The target was a helix-turn-helix domain protein.

Target sequence: MPALPGYYTVAEAAERLGYASPSTIKNGCQAGKIPAYKVAKTWLIPEDWVLQQEKETPKGQGNRGGERKM

Starting antibody Fv, numbered sequentially along each chain: VH: QVQLQQSGPRLVRPSQTLSLTCAISGDSISNSRVAWSWIRQSPSRGLEWLGRTLFLLEAVDDYAVSVKSRITVNPDTSRNQFTLQLNSVTPEDTALYYCARAGSSGGRTPHYFDYWGQGTLVTVSS VL: QSALTQPASVSGSPGQSITISCTGTSSDIGGYDRVSWYQQHPDKAPKVLLYEVSKRPSGVSSRFSGSKSGNTASLTISGLQAEDQADYHCSSLDLFGPSVFGGGTKLTVL

In silico complex, binder last:
């Protein structure tokens, strides 16, 4: 579970979604493809987004691209 | 128990700033599980979500694209209230304005409006 | 991204069941189970009837039920009563938006 209820950090989201590196998630936040809030120097990603992305990923699949439905 | 009490002028001239205040009792403006929102209603556009403030380690905001260049929503923790400022108004901003709390459950993203203010009809006219 | 579509009006007789639809896209209704419904009587603020598609807050009659299929959510009112005559609004989470409303439905009880 993320440290802030309802939100994931970039590292937490990358781990939950099976990315090898947080950079794909971070780049998606910076590009506006992930609906995240920049608070201080930290991206906070809504849990609803992370869980929906997890549902769209077949079990056992490795990294996924950062691009999602918009 | 939660109540939202609105205040502010009901007549605003074109090009001026519309300012409304929503005072909160029975909850705290800094409650991180909810968002504090402004919604307006007109016969031509129905209910229209305008923006919100919420606390994620610090106050952050979200604004509807249609008003993003003109809107500010500010929390005031010392008075347990939040404000709407909408700049450069035109007669098309004439509407019934509501403040509302958006709650969350399980999913943690505030998404349903469980408490509403009484509404303030703001007329933009010369 | 886009407003949710509701019928402008529906009508029914006392005792009947009626259904009001709310259609969006995969980025809002289709993407999340975060749909809510509001009842609004004349000159009153909206009051939440349902959230998370089908959950009822305390004090809301079980005559109000909700469901979702694909990009369309539905509010069903069973055992229609005169006091159900009101406007009904749907809303959905849209994480980029982050909330969108439907255009509203006027229910007339004949």
């Amino acid at each position: 579970m993320p440290a802030l209820p309802g939100y994931y950090t970039v590292a937490e989201a990358a781990e939950r979604l099976g990315y090898a590196s947080p950079s794909t998630i971070k780049n998606g936040c910076q590009a506006g493809k992930i609906p995240a809030y920049k608070v201080a120097k930290t991206w906070l990603i809504p849990e609803d987004w992370v869980l929906q992305q997890e549902k769209e990923t077949p079990k056992g699949q490795g990294n996924r691209g950062g691009e999602r439905k918009m | 128990q939660v109540q939202l009490q609105q205040s502010g002028p009901r007549l605003v001239r074109p090009s001026q700033t519309l300012s409304l205040t929503c005072a909160i009792s029975g909850d705290s403006i800094s409650n991180s599980r909810v968002a504090w929102s402004w919604i307006r209603q007109s016969p031509s556009r129905g209910l229209e979500w305008l923006g919100r403030t919420l606390f994620l380690l610090e106050a952050v905001d979200d604004y509807a694209v249609s008003v993003k260049s003109r809107i500010t929503v500010n929390p005031d923790t010392s008075r347990n209230q939040f404000t709407l400022q909408l700049n450069s108004v035109t007669p098309e901003d004439t509407a019934l304005y509501y403040c509302a709390r958006a709650g969350s459950s399980g999913g943690r993203t505030p998404h349903y409006f469980d408490y509403w203010g009484q509404g303030t009809l703001v007329t933009v006219s010369s | 991204q886009s407003a949710l579509t509701q019928p402008a009006s529906v009508s029914g007789s006392p005792g009947q069941s009626i259904t009001i639809s709310c259609t969006g896209t995969s980025s809002d209704i289709g993407g999340y189970d975060r749909v809510s419904w509001y009842q609004q009587h004349p000159d009153k603020a909206p009051k939440v009837l349902l959230y998370e598609v089908s959950k009822r807050p305390s004090g809301v009659s079980s005559r109000f039920s909700g469901s979702k299929s694909g990009n369309t959510a539905s509010l069903t009112i069973s055992g229609l009563q005169a006091e159900d005559q009101a406007d009904y609004h749907c809303s959905s989470l849209d994480l980029f938006g982050p909330s969108v409303f439907g255009g509203g439905t006027k229910l007339t009880v004949l």

All structures and changes in binding described here were predicted by computation, and none was observed experimentally.

The first candidate made heavy-chain L56F+L57F+V60M in CDR-H2. L56 had rested against target L4, Y7 and Y37, L57 against target L4 and V39, and V60 against target Y37. The candidate ranked far lower than the starting design, which remained the baseline. No reliable complex emerged. All three edits kept hydrophobic character while adding size, so crowding was a plausible cause.

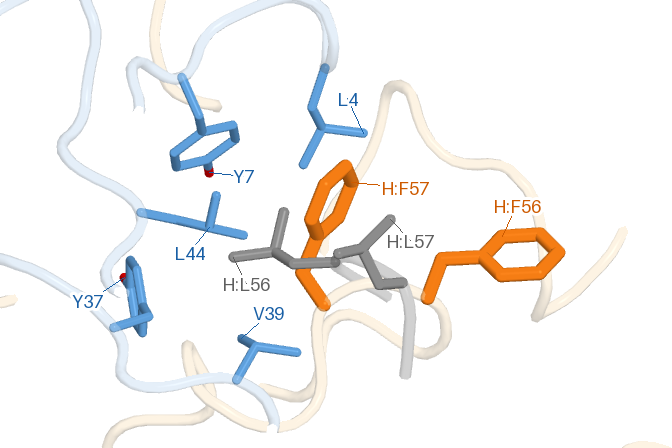
Heavy-chain L56F+L57F is overlaid on the earlier pose near target L4, Y7, Y37 and V39, with old side chains gray, new ones orange and target residues blue. Each close-up shows one of several predicted models, with close polar atoms joined by dashes; a bond that most other predictions lack is treated as absent in the text.

Heavy-chain L54W+L56Y+P110L replaced the leucine lying against target L4, Y7 and Y37, along with L54 and P110, which only grazed target Y7. This candidate was predicted to bind much more weakly, and its placement was uncertain. The larger side chains may have competed for the limited space around target Y7.

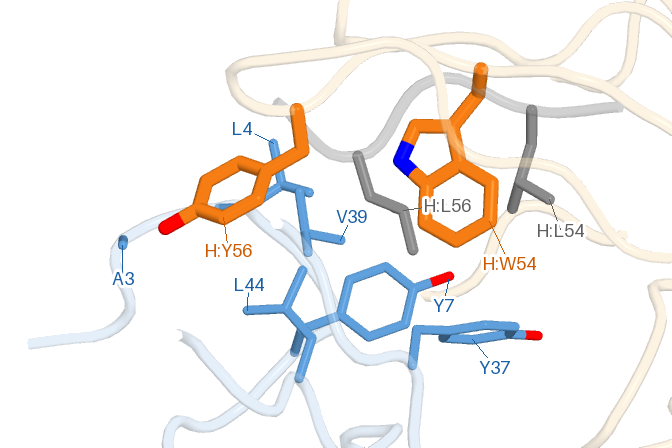
Heavy-chain L54W+L56Y is shown with target L4, Y7, Y37 and V39.

The next candidate combined heavy-chain L54K with light-chain G31S+L93T. Heavy-chain L54 had brushed target Y7, while light-chain G31 had brushed target Q52 and L93 had leaned on target D48. It scored far below the baseline, with no dependable binding geometry. Lysine is costly to shield from water, which may have mattered beside an aromatic patch, though the light-chain edits could also have contributed.

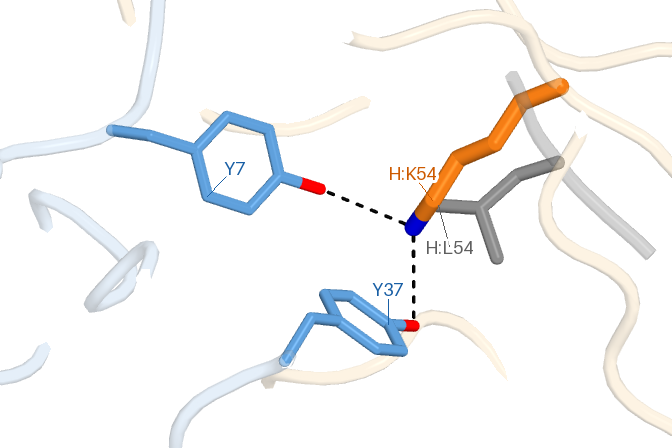
Heavy-chain L54K appears beside target Y7 and Y37.

In heavy-chain E58R+G106R+R108K, the original E58 lay against target V39. In CDR-H3, G106 had no steady partner and R108 covered target P5 and G6. The candidate ranked lower. R58 kept the V39 contact and formed a hydrogen bond to the backbone of target K38, but R106 found no partner and K108 only skimmed target G6 and E47. The lost packing may have outweighed the new bond.

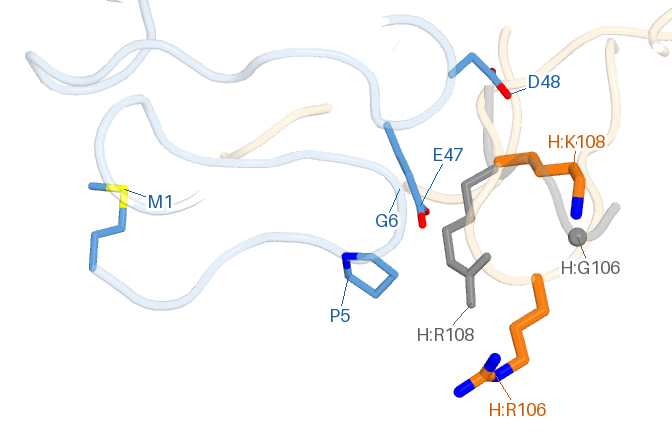
Heavy-chain G106R+R108K is drawn with target P5, G6, E47 and D48.

Heavy-chain L56I+V60I+R108L altered two CDR-H2 residues that shared target Y37, plus the arginine over target P5 and G6. Weaker binding was predicted. I56 kept target Y7 and Y37 but exchanged L4 for L44, and I60 reached target V39 as well as Y37. L108 moved to target D48, which also gained a hydrogen bond from the backbone of heavy-chain T109. These additions apparently did not make up for lost contact with the target's N-terminal loop.

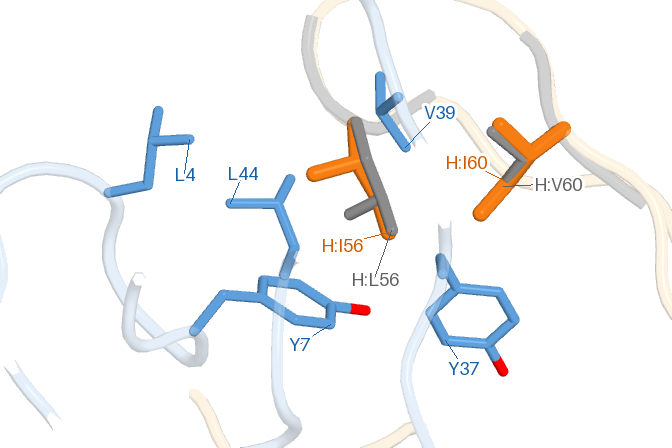
Heavy-chain L56I+V60I is shown among target L4, Y7, Y37, V39 and L44.

Heavy-chain V60A was then paired with light-chain S26Y+R34Y. The valine had touched target Y37. In CDR-L1, S26 had no stable contact, whereas R34 lay against target D48 and formed a salt bridge with it. The result ranked much lower and could not be placed reliably. Tyrosine cannot replace arginine's positive charge, so losing the salt bridge was a likely cost, perhaps compounded by alanine's shorter reach.

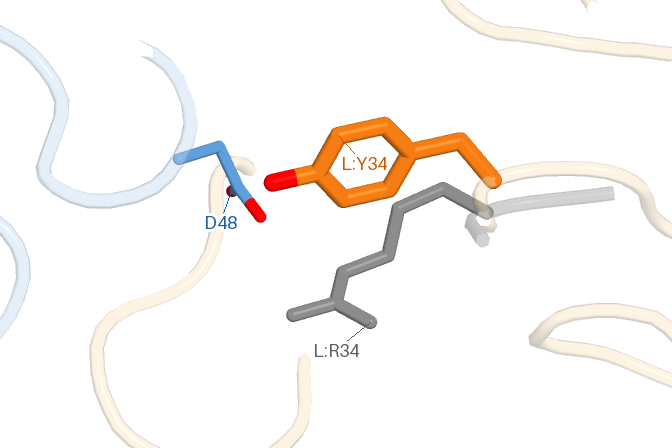
Light-chain R34Y is superimposed on the earlier pose beside target D48.

Light-chain S27G+R34Q+L95D changed a serine with no steady contact, the arginine paired with target D48, and a CDR-L3 leucine nestled against target P35, P46, D48 and W49. It scored below the baseline. Its contacts were uncertain, but removing a positive charge and adding a negative one near target D48 probably made the electrostatics less favorable.

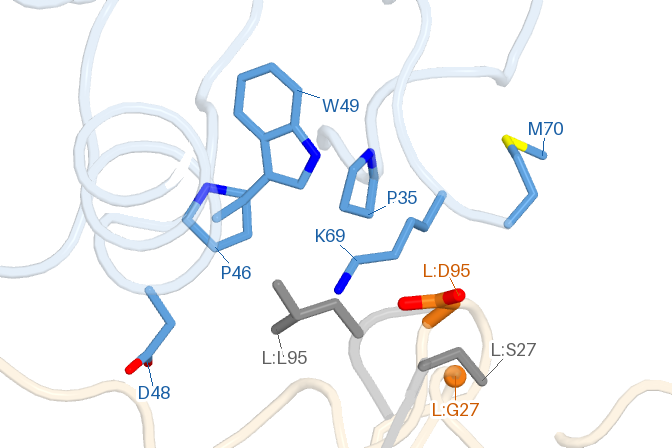
Light-chain S27G+L95D is laid over the earlier pose with target P35, P46, D48 and W49.

Heavy-chain L56Q+G107S+R108F involved two loops. L56 had contacted target L4, Y7 and Y37, G107 had grazed target E47 and D48, and R108 had covered target P5 and G6. Predicted binding was far weaker, and no clear arrangement emerged. Polar glutamine may have suited the hydrophobic patch poorly, although its effect could not be separated from the CDR-H3 edits.

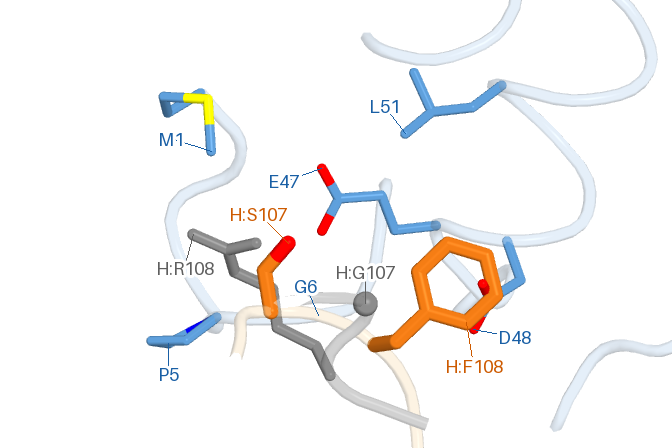
Heavy-chain G107S+R108F is overlaid on the earlier pose near target P5, G6, E47 and D48.

Another candidate joined heavy-chain G107S+T109P to light-chain S26D. G107 had lightly touched target E47 and D48, T109 had hydrogen-bonded to D48, and light-chain S26 had no regular partner. It ranked higher and became the baseline, carrying all three edits forward. S107 settled against target E47 and D48, with a backbone-to-backbone hydrogen bond to D48, while P109 met target P46 and light-chain D26 stayed unengaged.

Elsewhere, heavy-chain E58 gained packing and a hydrogen bond to the backbone at target A40, heavy-chain V60 shifted from target Y37 to V39, and heavy-chain D62 lost its hydrogen bond and packing with Y37. Proline restricts backbone motion and may have held CDR-H3 in a useful shape, but no edit was tested alone.

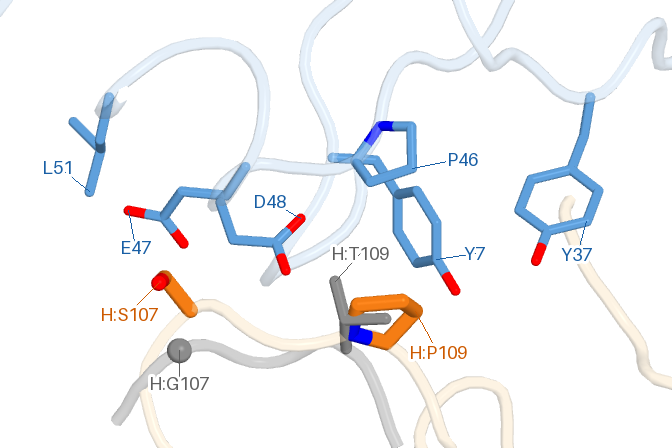
Heavy-chain G107S+T109P appears with target Y7, P46, E47 and D48.

Heavy-chain E58A+R108E came with light-chain F96H. In the new baseline, E58 engaged target V39 and A40, R108 just reached target D48, and F96 lay across target K33, I34 and P35. This combination scored far lower and gave no trustworthy complex. Possible causes included lost packing in both chains and a new negative charge near target D48.

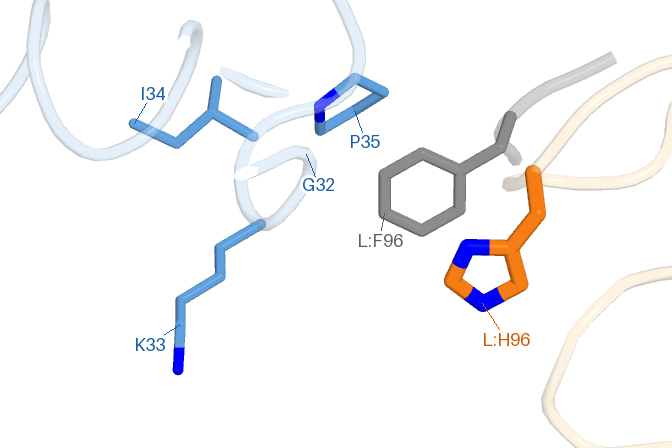
Light-chain F96H is set on the earlier pose beside target K33, I34 and P35.

Before heavy-chain S32V+L57Y+S107L, S32 in CDR-H1 had grazed target L4, L57 had contacted target M1 and V39, and S107 had fitted against target E47 and D48. The candidate ranked far below the baseline, with its position unresolved. Tyrosine and leucine may have been too large for the spaces they inherited.

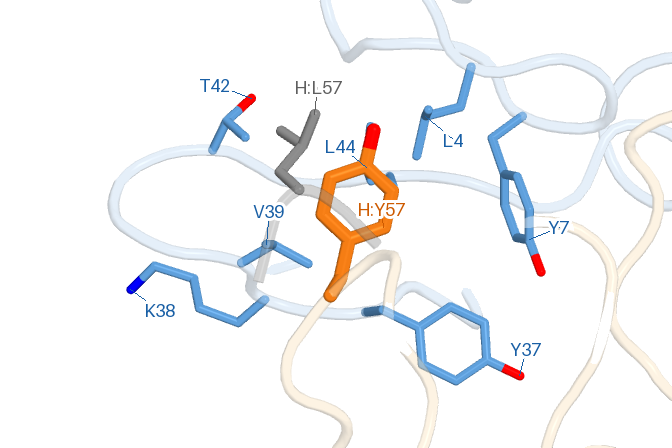
Heavy-chain L57Y is overlaid on the earlier pose near target L4, Y37 and V39.

Heavy-chain S32I+D61W was combined with light-chain L95T. S32 had brushed target L4, D61 had no lasting contact, and light-chain L95 by now rested only on target P35. The candidate was predicted to bind more tightly, and all three edits entered the baseline. I32 still only brushed L4, W61 made no steady contact, and T95 retained P35. Light-chain Y32 gained a hydrogen bond to target W49, while heavy-chain E58 and V60 lost packing against target A40 and V39, respectively. The smaller threonine may have let neighboring residues settle, but the contacts did not clearly explain the gain.

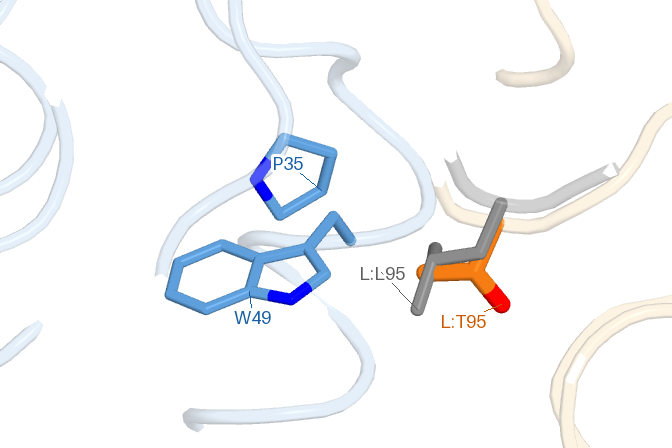
Light-chain L95T is shown beside target P35 and W49.

Heavy-chain G103T+H111G and light-chain G97Q changed CDR-H3 and CDR-L3 residues that had no steady contact with the target. This candidate scored above the baseline and replaced it, keeping all three edits. The new residues made no steady contacts either. However, heavy-chain S107 left target E47 and D48 for P5, giving up its backbone hydrogen bond, and heavy-chain P109 added target G6 and Y7. The benefit was probably indirect, arising from a change in loop shape.

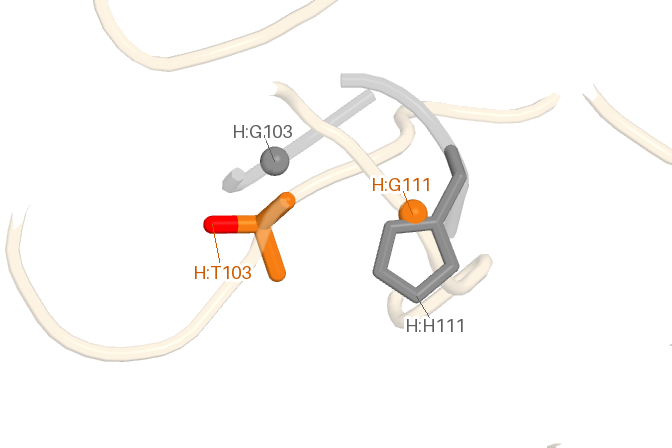
Heavy-chain G103T+H111G is shown with no target residue near enough to draw.

Heavy-chain L57K+V60I+P109G replaced three packing residues. L57 had touched target M1, P2, L4 and V39, V60 was back on target Y37, and P109 lay against target G6, Y7, P46 and E47. Much weaker binding was predicted, without a dependable structure. Lysine brought charge to a nonpolar site, and glycine removed both proline's ring and its stiffness, either of which could have hurt.

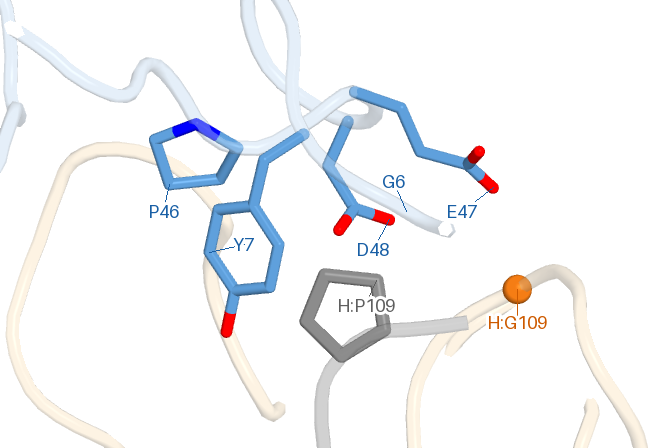
Heavy-chain P109G is placed on the earlier pose with target G6, Y7, P46 and E47.

In light-chain G31Q+Y32H+T95F, the old G31 had skimmed target Q52 and K55, Y32 had leaned on target D48 and Q52, and T95 had met target P35. The candidate ranked much lower, and its contacts could not be assigned. Histidine may have covered the target helix less well than tyrosine, or the two enlarged residues may have crowded the interface.

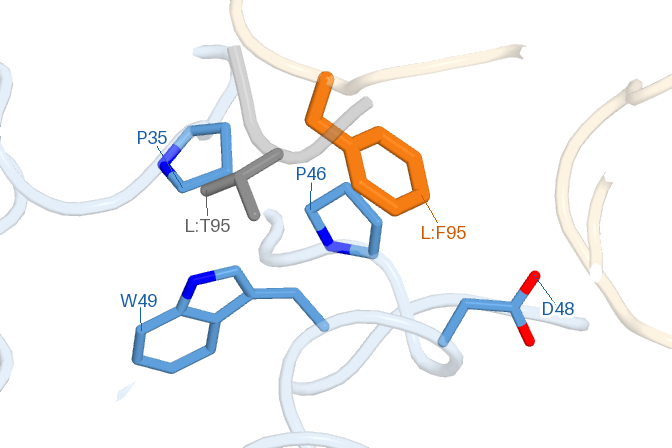
Light-chain T95F appears with target P35, P46, D48 and W49.

Heavy-chain S107G+R108N+P109E rewrote a stretch of CDR-H3. S107 had rested on target P5, R108 had grazed target E47, and P109 had spanned target G6, Y7, P46 and E47. It scored far below the baseline and had no well-defined placement. The loop probably became more flexible, and the glutamate may have been repelled by target E47 and D48.

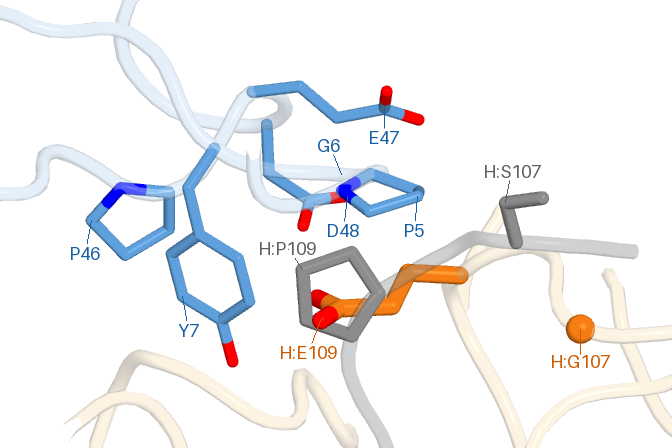
Heavy-chain S107G+P109E is superimposed on the earlier pose near target P5, Y7, P46, E47 and D48.

Heavy-chain L56F+P110Y was tried with light-chain T95N. L56 still lay against target L4, Y7 and Y37, P110 just reached target Y7, and T95 touched target P35. This candidate was predicted to bind far more weakly. No reliable geometry was available, but two added rings near target Y7 suggested crowding, and asparagine may have packed poorly against target P35.

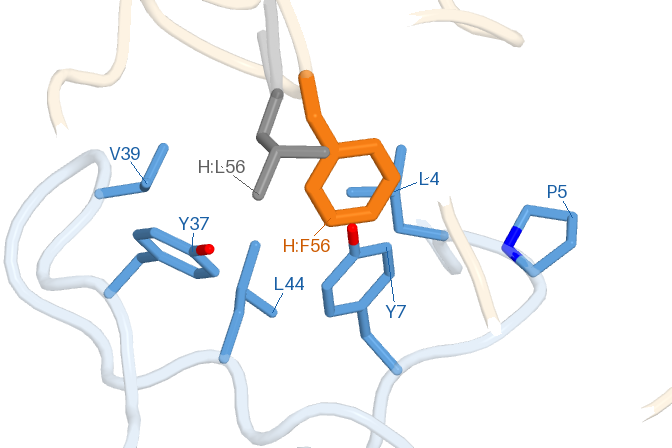
Heavy-chain L56F is overlaid on the earlier pose among target L4, Y7 and Y37.

The best design overall carried heavy-chain S32I+D61W+G103T+G107S+T109P+H111G and light-chain S26D+L95T+G97Q. It ranked far higher than the starting antibody, and its interface was predicted with confidence.

Final sequence: VH: QVQLQQSGPRLVRPSQTLSLTCAISGDSISNIRVAWSWIRQSPSRGLEWLGRTLFLLEAVWDYAVSVKSRITVNPDTSRNQFTLQLNSVTPEDTALYYCARATSSGSRPPGYFDYWGQGTLVTVSS VL: QSALTQPASVSGSPGQSITISCTGTDSDIGGYDRVSWYQQHPDKAPKVLLYEVSKRPSGVSSRFSGSKSGNTASLTISGLQAEDQADYHCSSLDTFQPSVFGGGTKLTVL

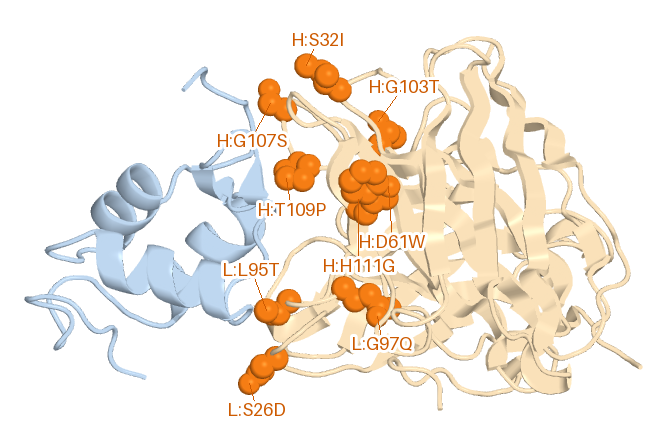
The whole final complex shows the target in pale blue, the binder in pale orange and the side chains that differ from the start as orange spheres.

Against this target, the predictions favored moderately sized aliphatic side chains in CDR-H2: heavy-chain L56 against target L4, Y7 and Y37, L57 against target M1, P2, L4 and V39, and V60 against target Y37. Heavy-chain R52 and D62 both hydrogen-bonded to that same Y37 in the final design, and heavy-chain E58 rested on target V39. In CDR-H3, they favored a small serine at 107 beside target P5 and a rigid proline at 109 against target G6, Y7, P46 and E47, possibly positioned by loop residues outside the interface.

On the light-chain side, the favored arrangement surrounded target D48 with a positive R34, an aromatic Y32 that also reached target Q52, and an aliphatic L93. Compact light-chain T95 met target P35, and aromatic light-chain F96 met target K33.

The predictions disfavored candidates with aromatic or polar replacements at heavy-chain 54, 56 or 57, and even one with isoleucine at 56. They also disfavored those that replaced heavy-chain R108 or P109, removed the light-chain R34 charge, or put acidic side chains near target E47 and D48. Because every edit came with others, these preferences were better supported as combinations than as rules for single residues.